The target is an HTH cro/C1-type domain-containing protein.

Target sequence: MPIIVNVDLMLARRKMRLNTLAEKVGITPQNLSVLKTGRAKAIRFSTLEQLCAALECQPGDILSFEAGPPAAADATMPAPAPGEELAGI

Starting binder: PSELEIAEERYERAIEKSGYFPLNIGSVRSFLLYLRYKKMGDEKRAARNLRRLIGYIEEFRRAMEAANQ

Structure prediction before any mutation:
């Protein structure tokens, strides 16, 4: 399941448009859309920090995944993906 | 220093070396569990999840380096 940087709730709370957020962070609206829709393989830590600063939130507020049943505590996790064609934004 | 403090120092070095947070289920789940257990004061579980995250960060970096060769 894809991991998304879900900024929609925070945008609504701040009454901020997507394009305005992208401008504040210094990335294109297209790249921000890639993050929102789970098509990015990684995100620069600087970009993640800037998103949180602009939205006045914590990383845990905007990182989401479609979870299956709740995992039993912090049990076994699958192996990470290999290299990739889409580096972080 | 505590087990958690050691893991946090390693995490900071891993971030500096890589520059990227991998957006896969393992990395995100480990990070969110680390934050949750740290807030609860469960330093052992927080450290364990942070070490898992460090592993994903390093694996992603190595994969990127291999792809560049």
């Amino acid at each position: 399941m894809p991991i998304i940087v879900n900024v929609d709730l925070m945008l609504a709370r701040r009454k901020m448009r997507l394009n305005t957020l992208a401008e504040k962070v210094g990335i294109t609206p297209q790249n921000l859309s890639v993050l929102k829709t789970g098509r990015a393989k990684a995100i620069r830590f600087s970009t993640l920090e800037q998103l949180c600063a602009a939205l006045e939130c914590q990383p845990g507020d905007i990182l989401s995944f479609e979870a299956g049943p709740p995992a039993a505590a912090d049990a076994t996790m699958p192996a990470p993906a290999p290299g990739e064609e889409l580096a972080g934004i | 220093p505590s087990e958690l403090e050691i893991a946090e120092e390693r995490y900071e070095r891993a971030i500096e070396k890589s520059g990227y947070f991998p957006l896969n289920i393992g990395s995100v789940r480990s990070f969110l569990l680390y934050l949750r257990y740290k807030k609860m004061g469960d330093e052992k579980r927080a450290a364990r999840n942070l070490r898992r995250l460090i592993g994903y960060i390093e694996e992603f970096r190595r994969a990127m380096e291999a792809a560049n060769q």

Every structure and outcome here comes from a computed prediction, with nothing measured in an experiment.

## Trial 1: L23M+I25S

We begin with the starting binder as our reference. Its loop residue L23 touches target I3 and A40 through I43, while I25, in helix 2, meets target M1 and I3.

The variant is predicted to bind more weakly. The binder shifts, M23 loses target I3 and A40, and S25 only grazes I3. Reduced hydrophobic contact may be the cost.

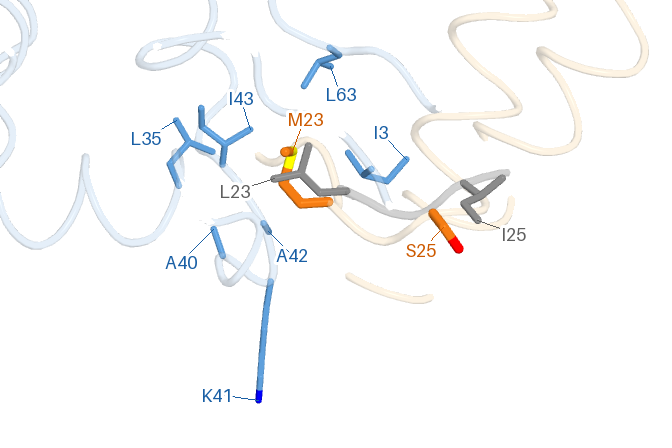
L23M+I25S near target I3 and A40 through I43, with old side chains gray, new ones orange and target residues blue. Each close-up shows one of several predicted models, with close polar atoms joined by dashes; the text goes by what most predictions agree on, which may be fewer bonds.

## Trial 2: L23M+E59R

Now the same loop replacement accompanies one in helix 3, where E59 touches target P80.

This is a poorer predicted binder. M23 trades target I3 for L63, and R59 finds no lasting partner. Helix 2 gains contacts, however, so the cause is unclear.

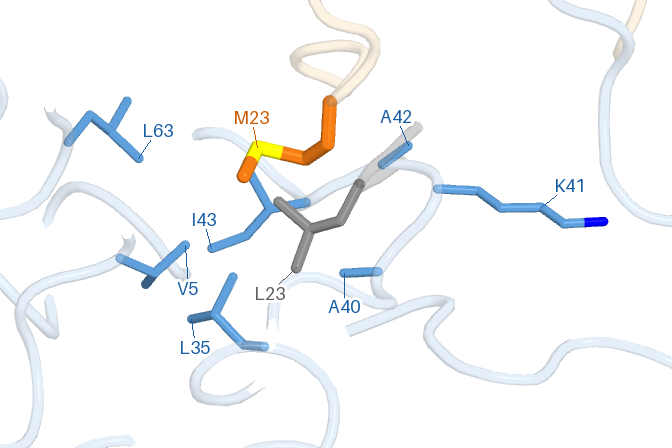
L23M beside target K41, I43 and L63.

## Trial 3: P22F+L23Q

Binder P22, on the strand, brushes target K41 and A42. Its neighbor L23 shares a backbone hydrogen bond with that K41.

Predicted binding is far weaker, and the binder cannot be placed reliably. Losing proline's rigidity or putting a polar amide against a hydrophobic patch could be responsible.

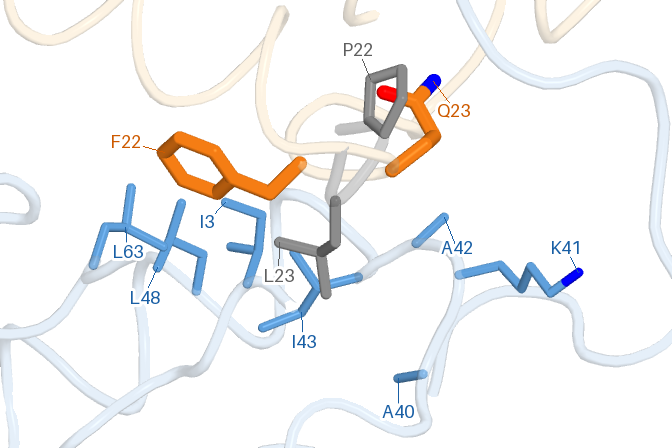
P22F+L23Q overlaid on the reference pose, near target K41, A42 and I43.

## Trial 4: I15K+L23M

In helix 1, I15 rests against target F45. We replace it along with L23, which lies against target I3 and A40 through I43.

The result is predicted to bind more tightly and becomes the reference. K15 still touches target F45, plausibly through its hydrocarbon stem, and M23 reaches target L63. Binder F21 and I25 also gain contacts. Since L23M appeared in losing pairs too, its effect may depend on its company.

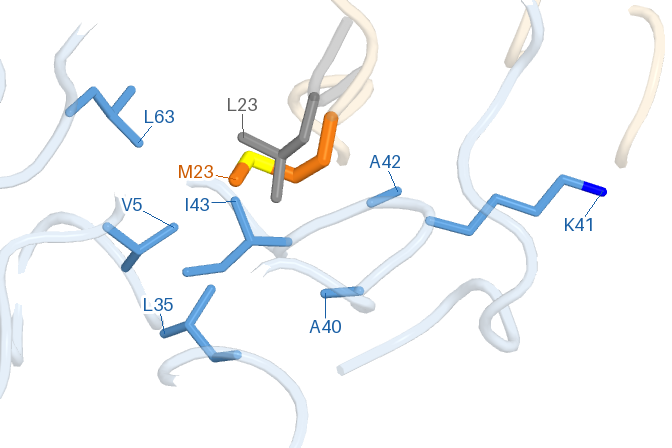
L23M among target K41, A42, I43 and L63.

## Trial 5: F21I+L32A

The strand's F21 contacts target I43, F45 and L63. L32, in helix 2, meets target S64 and F65.

The pair is predicted to be strongly deleterious. The binder moves; I21 keeps its backbone bond to target I43 but packs only against F45, and A32 scarcely reaches target F65. The smaller side chains probably leave hydrophobic surface uncovered.

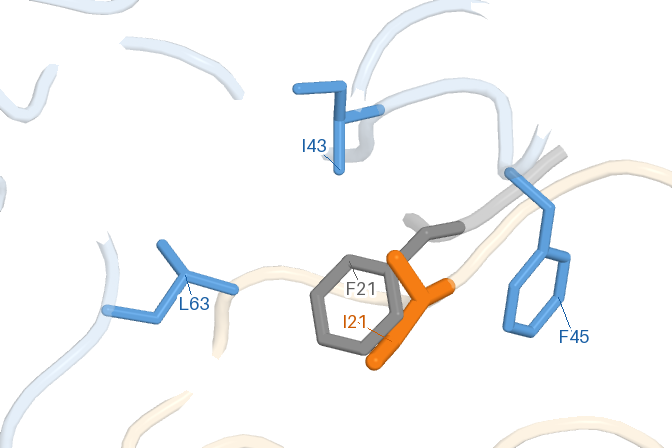
F21I beside target I43, F45 and L63.

## Trial 6: F21I+R29K

We repeat F21I, this time also replacing binder R29, which leans on target F65.

The combination is predicted to be neutral, so the reference stays. I21 behaves as before, and K29 retains target F65. That points to L32A as the likelier problem in the previous trial.

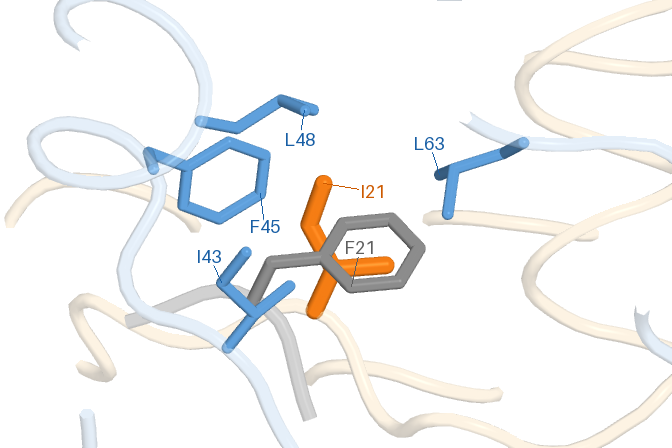
F21I with target I43, F45, L48 and L63.

## Trial 7: F21S+I25V

Here serine replaces the ring lying against target I43, F45 and L63, and valine shortens binder I25, which touches target P2 and F65.

We get a far poorer predicted binder, with no dependable placement. I suspect serine is too small and polar for position 21, though the replacements are not separated.

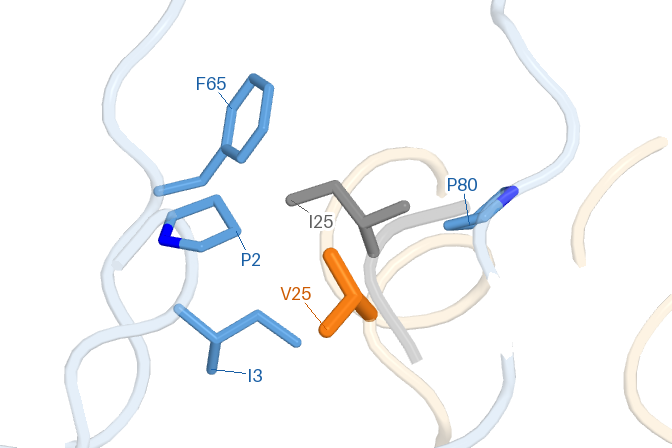
I25V overlaid on the reference pose, near target P2, I3 and F65.

## Trial 8: F21M+I25S

Take the same binder positions, with the same starting contacts, and try methionine and serine.

Tighter binding is predicted, and both replacements enter the reference. In a shifted pose, M21 holds target I43 and F45, and S25 meets target I3. Binder V28 and L32 gain target L63, which binder M23 loses, and binder F31 gains target L48. Flexible methionine may let helix 2 settle differently, but neither replacement earns sole credit.

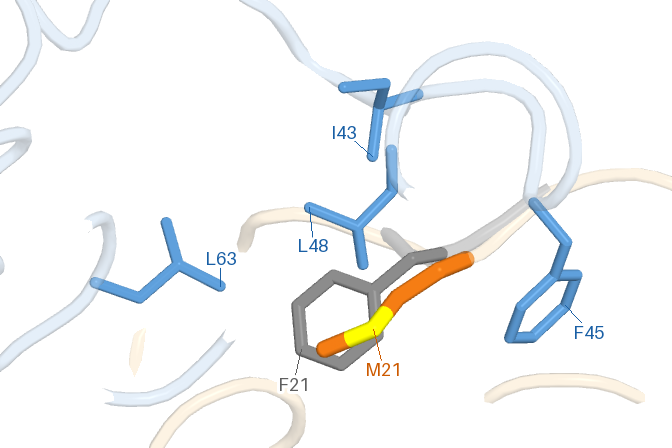
F21M among target I43, F45, L48 and L63.

## Trial 9: F31Y+L32P

Along helix 2, F31 covers target L48, P59 and L63, while L32 covers target L63 through F65.

This variant is predicted to bind more weakly. Neither new residue keeps a steady hold on the target. Proline probably disturbs the helix, and tyrosine's hydroxyl may suit this nonpolar patch poorly.

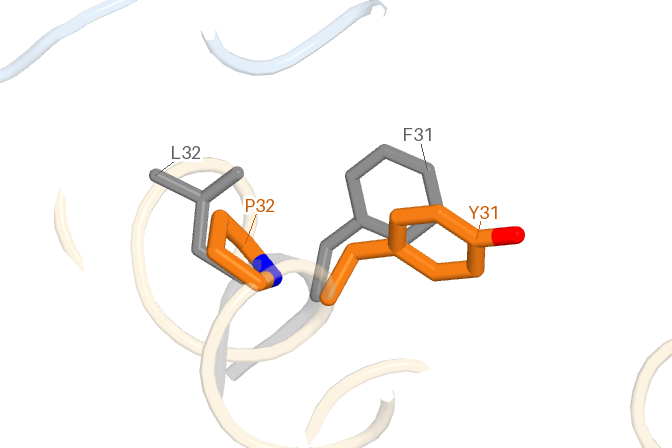
F31Y+L32P, with the old binder overlaid on the new pose and no target residue near enough to draw.

## Trial 10: K15I+S25E

Binder K15, against target F45, returns to isoleucine, while binder S25, against target I3, becomes glutamate.

Predicted binding is essentially unchanged, and we keep the reference. Both contacts survive a shift in pose, suggesting that neither lysine's charge nor serine's small size is essential.

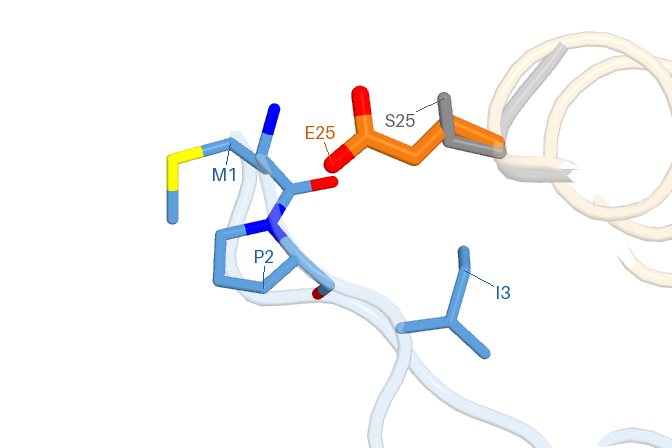
S25E near target M1, P2 and I3, with the old binder overlaid on the new pose.

## Trial 11: Y11L+G19E

Both binder positions meet target F45: Y11 packs against it from helix 1, and the loop's G19 makes a backbone hydrogen bond.

The pair is predicted to be beneficial and is carried forward. E19 keeps the backbone bond and lies against target R44, forming a salt bridge. L11 only skims target F45, so the new charge pairing seems the likelier contributor.

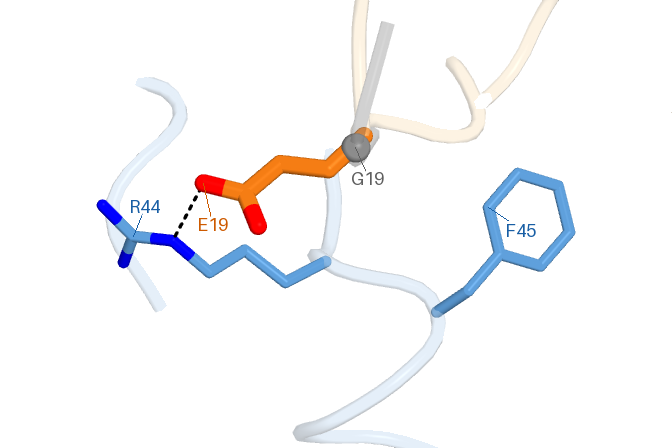
G19E beside target R44 and F45.

## Trial 12: E19G+M23L

Next we restore starting residues at binder E19, the partner of target R44, and binder M23, which spans target A40 through I43.

The design is predicted to bind much more weakly. G19 retains only the backbone bond. L23 adds target I3 and L63, but contacts elsewhere disappear. Losing the salt bridge, perhaps with a looser loop, is a plausible explanation.

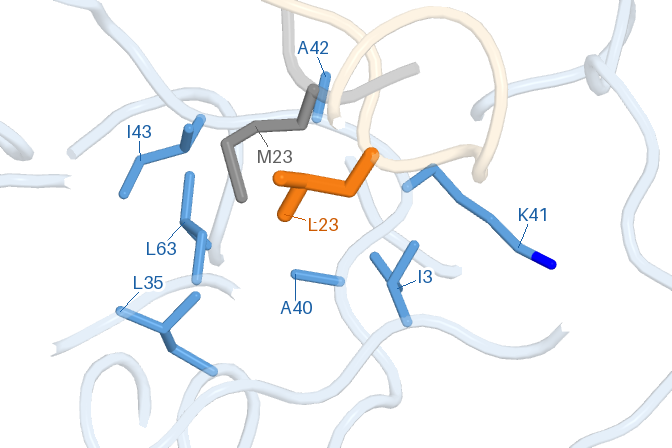
M23L near target I3, A40 through I43, and L63.

## Trial 13: E19K+S25P

Now we reverse the charge facing target R44 and put proline at binder S25, which touches target I3.

The change is predicted to be deleterious. The binder repositions, with P25 still on target I3, but K19 has no salt bridge. Lysine may also repel the target's arginine.

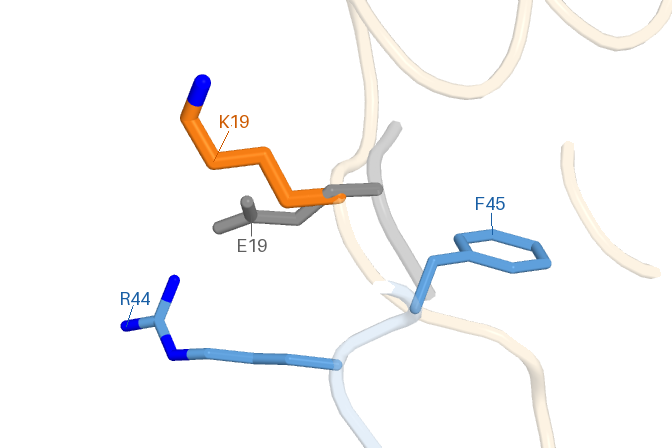
E19K beside target R44 and F45.

## Trial 14: V28L+R29D

In helix 2, V28 touches target I3 and L63, and R29 touches target F65.

Much weaker binding is predicted. Both new residues keep those partners, yet binder S25 loses target I3 and binder L33 loses target F65. Extra bulk or reversed charge may unsettle the helix, though the contacts hardly explain so large a drop.

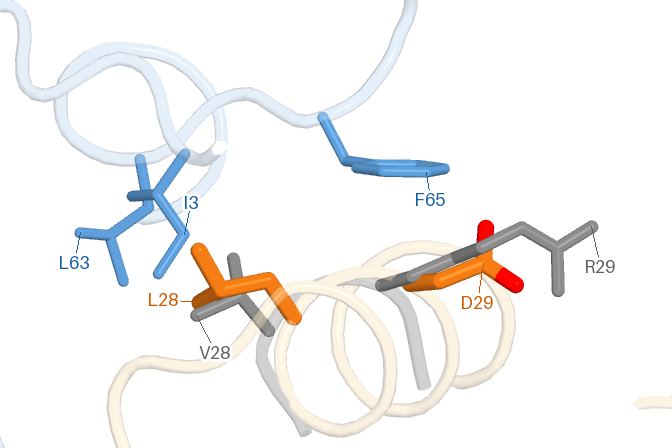
V28L+R29D with target I3, L63 and F65.

## Trial 15: V28I+L32F

We enlarge binder V28, against target I3 and L63, and binder L32, against target P59 and L63 through F65.

This gives a far poorer predicted binder. I28 keeps its partners, but F32 loses target P59 and L63. Despite new contacts toward the target's tail, the shifted binder loses packing at target I43, R44 and L48. Crowding is a likely cause.

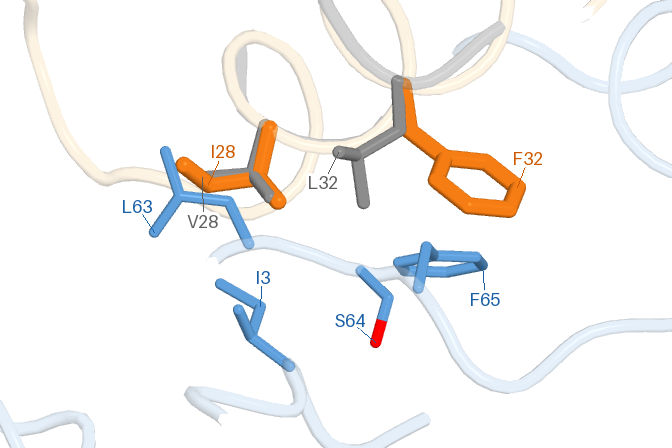
V28I+L32F near target I3, L63, S64 and F65, with the old binder overlaid on the new pose.

## Trial 16: M21F+F60V

Binder M21 lies against target I43 and F45, while F60 reaches from helix 3 to target A42.

Together these replacements are predicted to be strongly deleterious. F21 adds target L63, but V60 leaves target A42, and the binder moves, shedding other contacts. Earlier references accommodated F21, so I suspect the lost ring at position 60, although F21 may contribute.

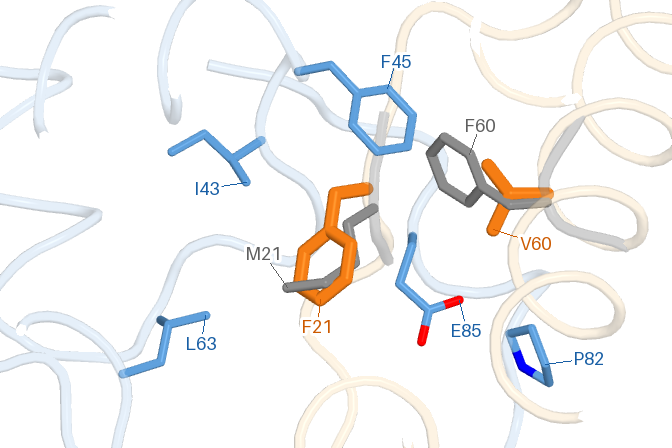
M21F+F60V near target I43, F45 and L63, with the old binder overlaid on the new pose.

## Trial 17: M23L+L32S

We return to binder M23, along target A40 through I43, and binder L32, over target P59 and L63 through F65.

The variant is predicted to bind far more weakly. In an altered pose, L23 adds target L63, while S32 exchanges its packing for a hydrogen bond to the backbone of target F65. That bond probably cannot repay the lost hydrophobic contact.

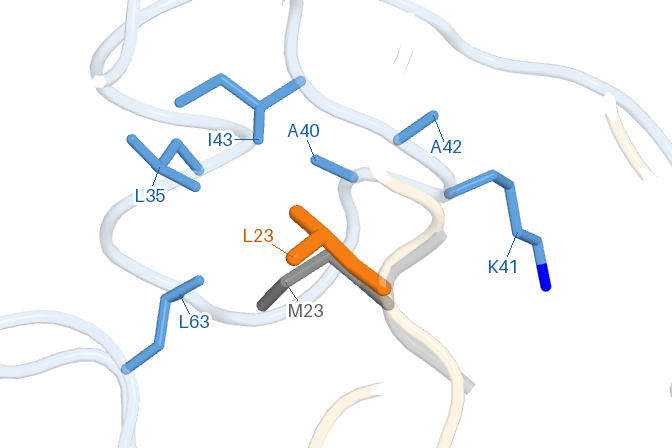
M23L near target A40 through I43 and L63, with the old binder overlaid on the new pose.

## Trial 18: M21L+M23L

Leucine replaces binder M21, against target I43 and F45, and binder M23, against target A40 through I43.

The predicted effect is neutral, leaving the reference in place. Both leucines preserve the packing and backbone bonds, and L23 adds target L63. This tolerance suggests that E19G and L32S drove the losses in trials 12 and 17.

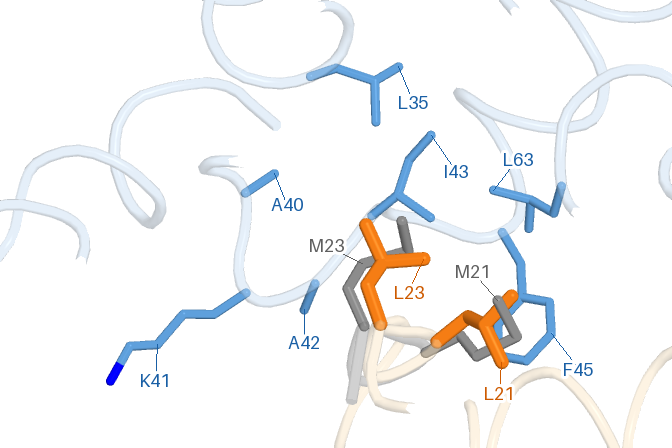
M21L+M23L beside target K41, I43, F45 and L63.

## What this target wants

The best design comes from trial 11. It carries Y11L+I15K+G19E+F21M+L23M+I25S and is predicted to bind far more tightly than the start.

Final binder: PSELEIAEERLERAKEKSEYMPMNSGSVRSFLLYLRYKKMGDEKRAARNLRRLIGYIEEFRRAMEAANQ

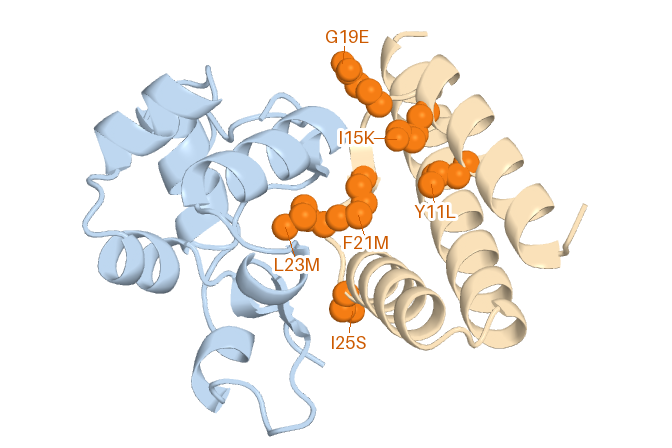
The final complex, with the target pale blue, the binder pale orange and side chains that differ from the start as orange spheres.

The predictions favor a binder that runs alongside the target's strand, with positions 19, 21 and 23 making backbone hydrogen bonds to target F45, I43 and K41. They favor glutamate at 19, facing target R44, and hydrophobic side chains such as methionine or leucine at 21 and 23. Binder Y20 also hydrogen-bonds to target R44, though no trial varies it.

On helix 2, the preference is for closely fitting nonpolar residues: V28 against target I3 and L63, F31 against target L48 and P59, and L32 across target P59 and L63 through F65. Binder F60, against target A42, also looks worth keeping, while binder positions 15 and 25 seem more forgiving.

Because the replacements come in pairs, these preferences remain inferences. With that caution, the predictions argue against glycine or lysine at binder position 19, small or polar residues at 21 and 23, extra bulk at 28, a smaller residue at 60, and shrinking, enlarging or putting proline at 32.